Mutating a minibinder against a type I restriction-modification specificity protein

The target is a bacterial protein containing a type I restriction-modification DNA specificity domain. Structures here are predicted, and every verdict on binding is computed from their interfaces, not measured.

Target sequence: MKISELFSPISEKGYDNLTVLTIVQGVGTQPRESVERRISYDKSNTNTYKRVLENDFILHLRSFEGGLEIANSEGIVSPAYTILRAKEQIIPLFYYAYFRSYWFISNKLRIAVEGIRDGKSINMETFWNIVVPYPPIEEQKHIAEYLLCLDTKLKKAEAILDRLKAIKNGFSQQLFI

Starting binder, 63 residues: MSSPYFSSEFLEAFIKILEKISNDTATEEEFEEFAKKFSNGDTYFLFEVLLNYYLKLQKLKKQ

Modelled complex:
Amino acid sequence: MKISELFSPISEKGYDNLTVLTIVQGVGTQPRESVERRISYDKSNTNTYKRVLENDFILHLRSFEGGLEIANSEGIVSPAYTILRAKEQIIPLFYYAYFRSYWFISNKLRIAVEGIRDGKSINMETFWNIVVPYPPIEEQKHIAEYLLCLDTKLKKAEAILDRLKAIKNGFSQQLFI
Amino acid sequence: MSSPYFSSEFLEAFIKILEKISNDTATEEEFEEFAKKFSNGDTYFLFEVLLNYYLKLQKLKKQ
């Protein structure tokens, strides 16, 4: 199916009372205050910011080498982003993995790239016409479960390593490794 | 088969290589063979997920 058949463009402005979000590559959205220690900017300019909901996808027309990111919560983001909201039933983790993949970026998203050198940007008409997989919902769910399982195993391995580093740094104890 | 995107042969191969990664027996050649065998573009991204998982585990082991 085309991206335009699964997702709608969203441009909902005037929500300057909502939390300002920043985009962290590979993570999705986070509250800007949680990333920046001191906030001294004027909030009066956020009336042009776009509202996102949890599980919306986010594309930057000029910073697209990492693919699409996901909104982890409701908030507002810079007007430089294009917001995609599902209009068909989808499993968010399945599409997040797909939209972040090198396969999608290099073989699908690249077709929509226009310009030369440092002036490259996404042509949105071409982008909306990109064909993506739409497997049955149960299959999307099964794949998402495998992806979650892999992420859980990786996080456990990282936690074990962090504990071993703490032991080594503290007393260089090798007796119980 | 219930899906035009994910054949039983693909899913069996995917699970098999996942098990090899978990057991620390997977090789780069096995990843390349998997990718070439399943050159259908829309399934290739799952291979990328497996490869990234493998590389992160190898990096952690070098610590």

The binder meets the target with its N-terminal loop and helices 1 and 3. In the loop, Y5 and F6 rest on target P135, with F6 also reaching F94, E139 and I143. From helix 1, F14 and I15 lie against target Y146, and L18 against L150. Helix 3 begins with D42, Y44, F45 and E48 on the target patch spanning F94 to W103, then follows the target helix from I143 to L161.

Each step mutates the baseline, the best design so far, and is compared with it. Mutations always refer to binder residues.

Step 1. What does L46V, in helix 3, do?

Result: It ranks better and becomes the baseline. L46 sits against target I143, whereas the shorter valine only grazes it. Both side chains are hydrophobic, and the reduced contact offers no evident explanation for the gain.

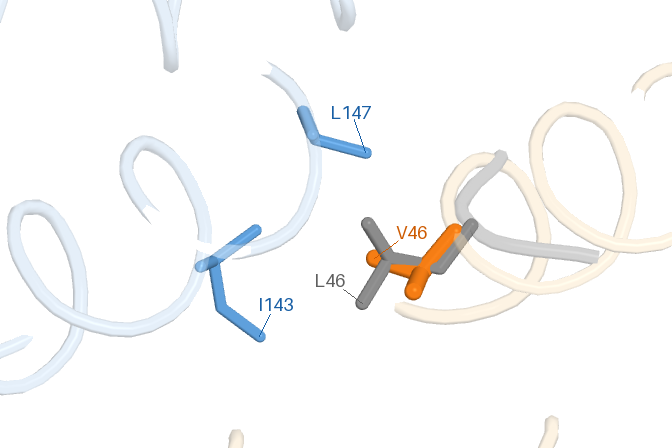
L46V near target I143 and L147, with the old side chain gray, the new one orange and target residues blue. Each close-up shows one of several predicted models, with close polar atoms joined by dashes; only those that persist from model to model count as bonds in the text.

Step 2. How do I15R in helix 1 and D42E in helix 3 fare together?

Result: The pair is predicted to strengthen binding and is carried forward. R15 lies against target Y146, as isoleucine did. E42 keeps the aspartate's hydrogen bond to target Y98, salt bridge with K108 and contact with P133, and also reaches W103. Binder L11 now meets target I143. The longer acid may fit this patch more fully, but neither mutation is tested alone.

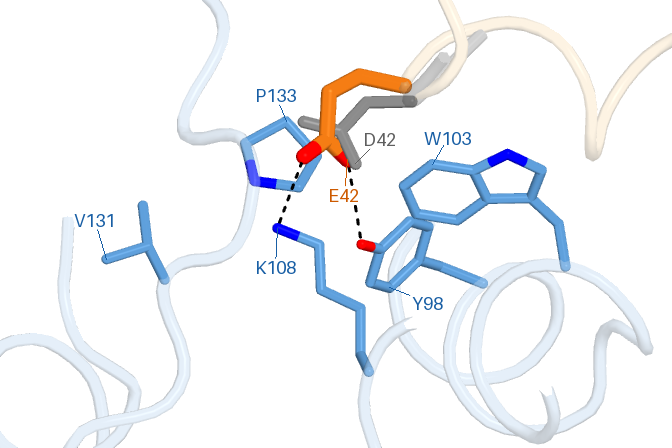
D42E among target Y98, W103, K108, V131 and P133.

Step 3. What comes of N52K and K56R, both in helix 3?

Result: The ranking is essentially unchanged, so the baseline stays. N52 has no steady partner, and lysine there only brushes target L154. R56 leans on L154 just as K56 does, so the interface gains little that is new.

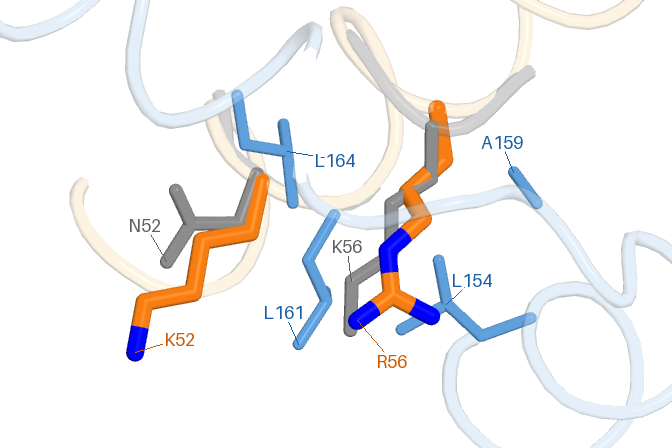
N52K and K56R with target L154, A159, L161 and L164, the old binder laid onto the new pose.

Step 4. What happens with S22Q, in helix 1?

Result: This design ranks worse and is dropped. Serine hardly reaches target K153, while glutamine rests against it. The added contact does not account for the loss, and it shows that touching more of the target need not help.

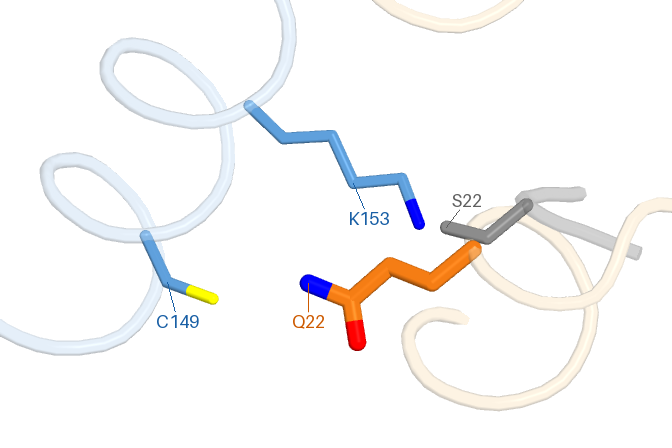
S22Q beside target C149 and K153.

Step 5. How does F6Y, in the N-terminal loop, affect the design?

Result: It is predicted to weaken binding and is not kept. Tyrosine retains the phenylalanine's contacts with target F94, P135, E139 and I143. Elsewhere, binder F14 gains target L147, among other shifts, while binder G41 loses its backbone hydrogen bond to W103 and Y53 leaves K153. The added hydroxyl may sit less comfortably in this largely nonpolar site.

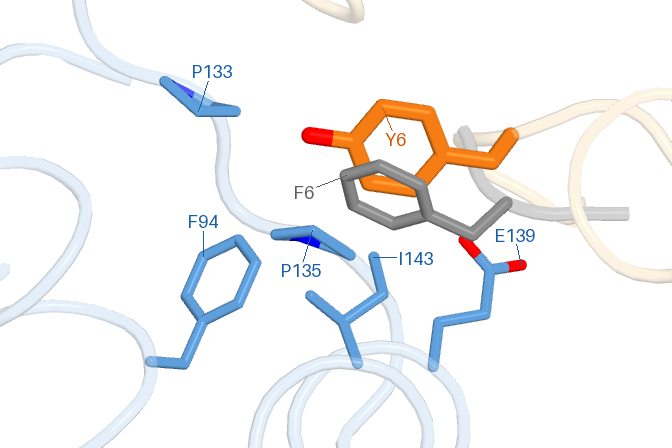
F6Y among target F94, P133, P135, E139 and I143.

Step 6. What about S22L in helix 1 with Y53F in helix 3?

Result: Predicted binding stays about level, and the baseline stands. L22 settles against target K153, which serine scarcely reaches. F53 keeps the tyrosine's contacts with target L150 and L154 but loses K153, and binder Y5 picks up target Y134. The mutations may offset each other, or both may matter little here.

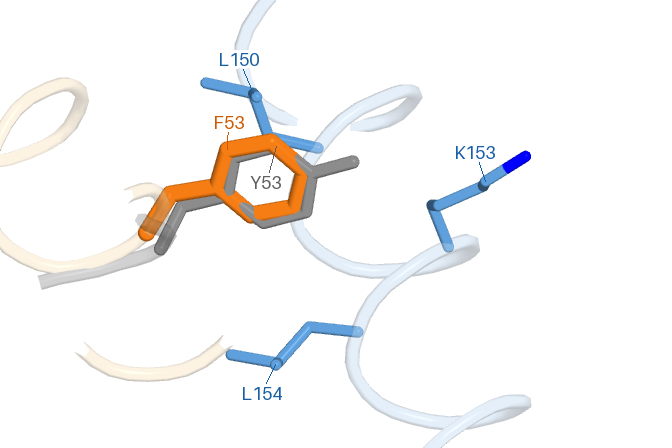
Y53F with target L150, K153 and L154.

Step 7. Where do E42L and E48R, both in helix 3, lead?

Result: The design ranks far worse and is discarded. It cannot be placed reliably on the target, so its contacts are unknown. In the baseline, E42 bonds to target Y98 and K108, and E48 accepts hydrogen bonds from the backbone of Y102 and W103. Leucine cannot make such bonds and arginine reverses the charge, so either could be responsible.

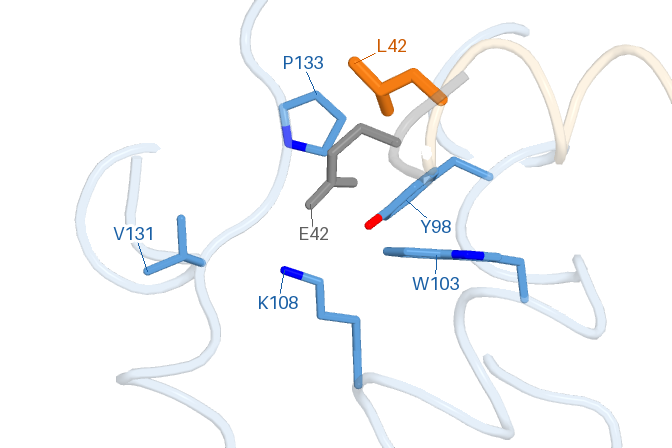
E42L with target Y98, W103, K108, V131 and P133, the variant laid onto the earlier design's pose.

Step 8. What follows from F6L in the N-terminal loop and L60Q in helix 3?

Result: Together they are predicted to diminish binding sharply, and both are dropped. No trustworthy arrangement of the complex emerges. F6L removes the ring beside target F94, P135 and I143, and L60Q puts a polar amide where leucine covers A157, E158 and L161. Disturbing nonpolar contacts at both ends of the interface may be the cause.

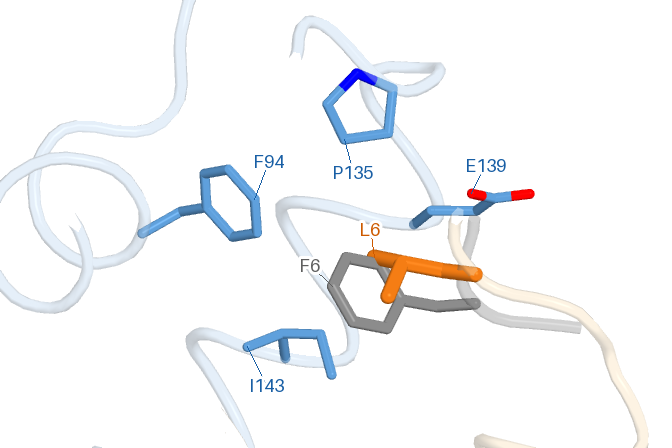
F6L with target F94, P135, E139 and I143.

Step 9. How does helix 3 respond to E48N and L50P?

Result: The variant ranks much worse and is set aside. Its position on the target is uncertain. Asparagine is shorter than E48 and uncharged, so it may miss the backbone of target Y102 and W103. Proline replaces a leucine that touches target L150, and it is likely to distort the helix as well.

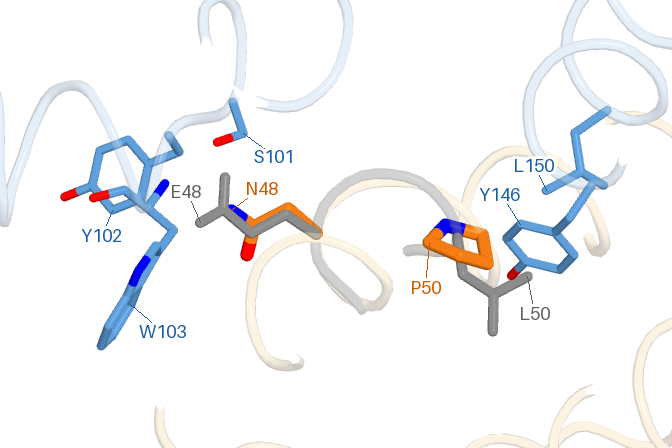
E48N and L50P with target S101, Y102, W103, Y146 and L150.

Step 10. What is the effect of L18A in helix 1 with K56R in helix 3?

Result: This pair is predicted to boost binding and forms the new baseline. L18 contacts target L150, whereas the small A18 meets Y146, and binder E19 gains a hydrogen bond to Y146. R56 keeps L154 and adds a salt bridge with target E158. Binder V46 and L50 lose their contacts, and G41 its hydrogen bond to W103.

Since K56R formed no such bridge in step 3, alanine may let the helices settle differently, though the credit cannot be divided.

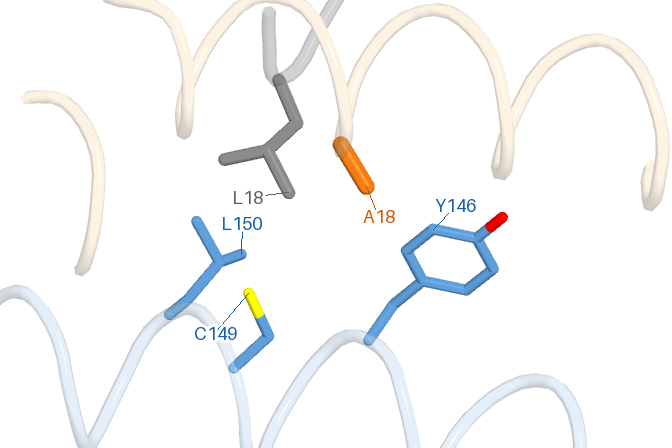
L18A near target Y146, C149 and L150.

Step 11. What do S22L in helix 1 and V46L in helix 3 bring?

Result: The design ranks better, and both mutations are kept, undoing step 1. L22 preserves the backbone hydrogen bond that S22 now makes to target K153 and adds packing against C149, L150 and K153. L46 regains target I143, and binder D24 forms a salt bridge with K153, while L11 and F14 leave target H142.

L22 touches more here than in step 6, perhaps using room freed by L18A. The restored L46 may also contribute.

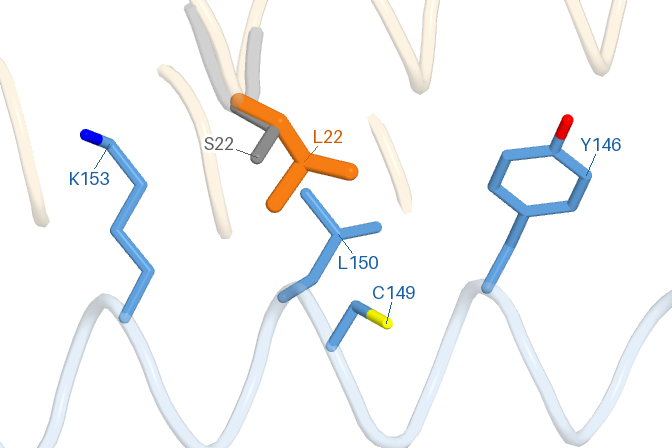
S22L among target Y146, C149, L150 and K153.

Step 12. How do L22Y in helix 1 and E42I in helix 3 compare with the baseline?

Result: They are predicted to weaken binding, so neither is adopted. Y22 touches the same target residues as leucine: C149, L150 and K153. I42 lies against target Y98 and P133 but gives up the hydrogen bond to Y98 and the salt bridge with K108. That polar loss is the more visible suspect, although the bulkier tyrosine may share the cost.

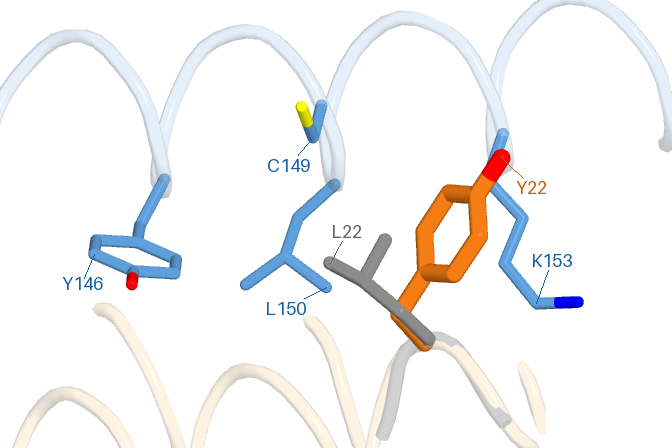
L22Y among target Y146, C149, L150 and K153.

Step 13. What does Y5N do in the N-terminal loop?

Result: It ranks worse and is left behind. Tyrosine spans target P133 and P135, but asparagine reaches only P135. The backbone hydrogen bonds from binder positions 5 and 6 to target E139 also disappear. Aromatic rings pack well on prolines, and this one probably steadies the loop against E139.

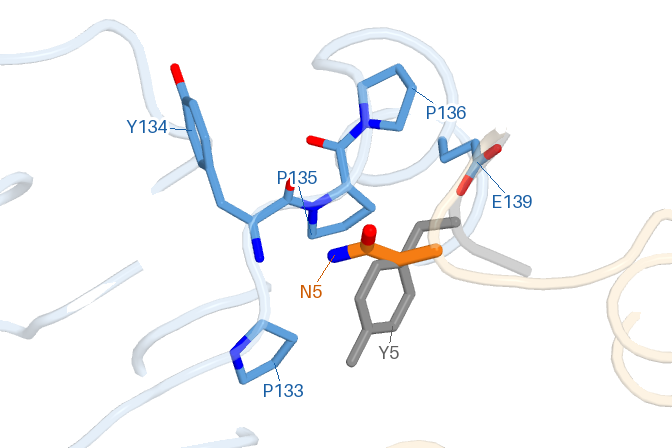
Y5N with target P133, Y134, P135, P136 and E139.

Step 14. What happens with G41A, just before helix 3, and F45L within it?

Result: Predicted binding weakens greatly, and the baseline holds. A41 gains contact with target W103, which glycine only skims. L45 keeps target Y98 and meets S101 but loses F94 and A97. Binder F6 also leaves F94, and E42 loses its bonds to Y98 and K108. The F45 ring may organize this whole patch, though replacing a flexible loop glycine could also disturb it.

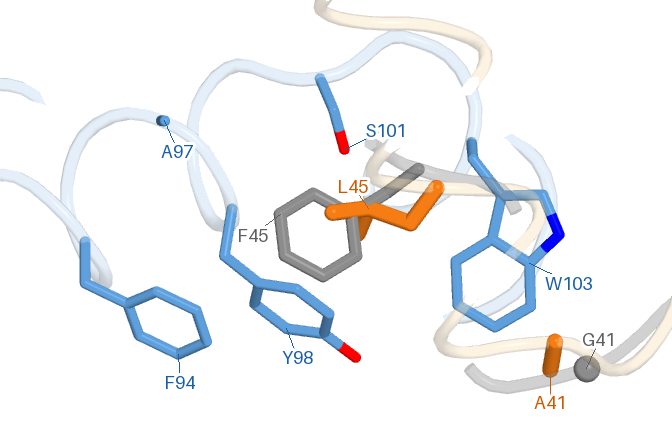
G41A and F45L with target F94, A97, Y98, S101 and W103.

Step 15. What comes of F6N in the N-terminal loop and E42Q in helix 3?

Result: The combination ranks worse and is not retained. N6 loses target F94, P135 and I143, staying only faintly in touch with E139, and both loop backbone bonds to E139 vanish. Q42 keeps target P133 but bonds to neither Y98 nor K108. Glutamine matches glutamate in size, which suggests those bonds depend on the charge. Either mutation could explain the drop.

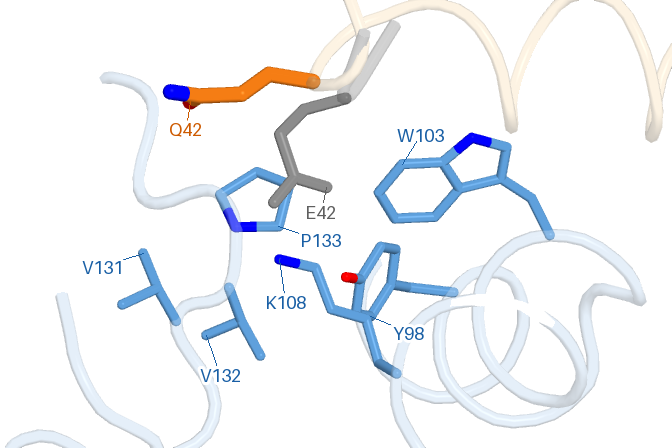
E42Q with target Y98, W103, K108, V131, V132 and P133.

Step 16. How do F45L and E48G, both in helix 3, fare?

Result: A large weakening of binding is predicted, and the pair is dropped. L45 again leaves target F94 and A97, lying instead against Y98, S101 and W103. G48 has no side chain to reach S101 or the backbone of Y102 and W103. As in step 14, binder F6 loses target F94 and E42 its bond to Y98. The repetition points toward F45L, although it is never tested alone.

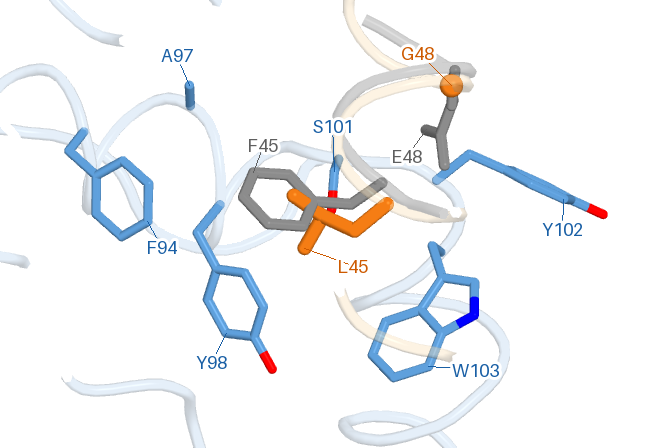
F45L and E48G with target F94, A97, Y98, S101, Y102 and W103.

Step 17. What about F6Y in the N-terminal loop with R15E in helix 1?

Result: The two designs rank about equally, so the baseline remains. Y6 keeps target F94, P135 and I143 and the backbone bond to E139, but no longer packs against E139. E15 stays on target Y146 and adds a hydrogen bond to H142. That bond may offset the cost of tyrosine seen in step 5, or this baseline may simply tolerate it better.

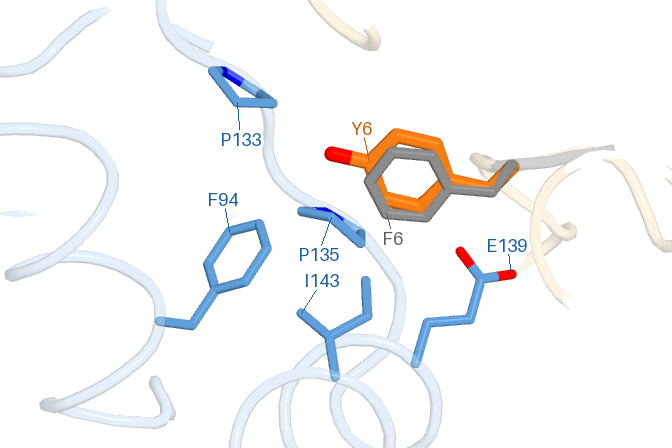
F6Y with target F94, P133, P135, E139 and I143.

Step 18. Where do F14Q and L22P, both in helix 1, lead?

Result: The variant ranks far worse and is discarded. No dependable binding geometry is predicted. Glutamine removes the ring that lies on target I143 and Y146, while proline replaces the leucine covering C149, L150 and K153 and cannot donate a helical backbone hydrogen bond. Both could plausibly unseat helix 1.

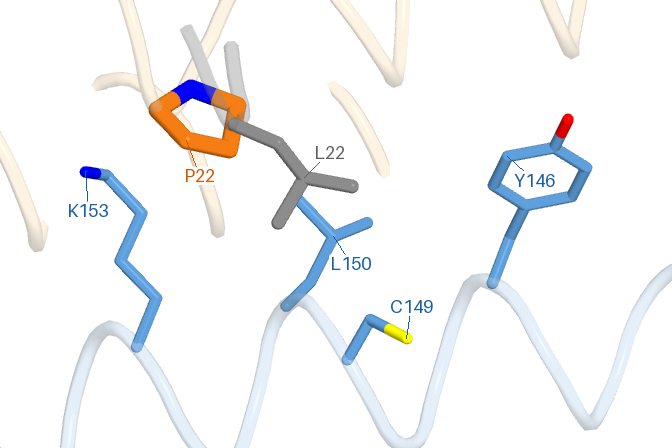
L22P with target Y146, C149, L150 and K153, the variant laid onto the earlier design's pose.

The best design overall comes from step 11 and differs from the start by I15R, L18A, S22L, D42E and K56R. It ranks far better than the starting binder, and its interface is predicted with confidence.

Final sequence: MSSPYFSSEFLEAFRKIAEKILNDTATEEEFEEFAKKFSNGETYFLFEVLLNYYLRLQKLKKQ

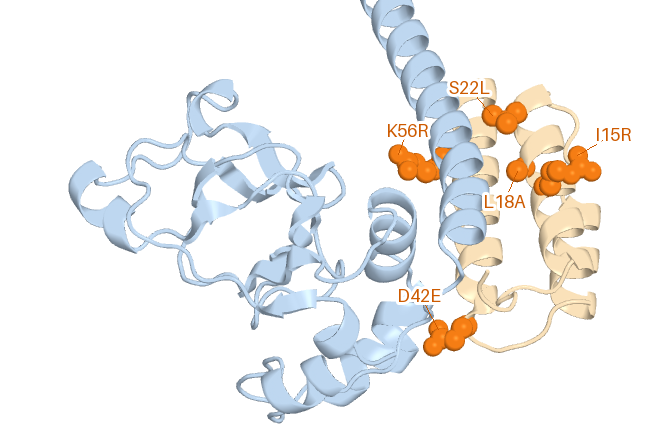
The whole final complex, with the target pale blue, the binder pale orange and side chains that differ from the start as orange spheres.

What does this target want from a binder? The predictions favor aromatic rings on its nonpolar patches: binder Y5 over target P133 and P135, F6 and F45 around F94, and F14 on I143 and Y146. They favor acids at binder position 42, facing target Y98 and K108, and at 48, facing the backbone of Y102 and W103. Along the target helix, they favor a small residue at 18 together with leucine at 22 against C149 and L150, and arginine at 56 within reach of E158. Binder Y53 and L60 extend the hydrophobic contact, while position 46 accommodates valine or leucine, depending on the surrounding design.

The predictions argue against shrinking those rings, removing either acid, placing glutamine at 22 or putting proline in the contacting helices. Most of this evidence comes from paired mutations, so it supports the overall pattern more firmly than any single position.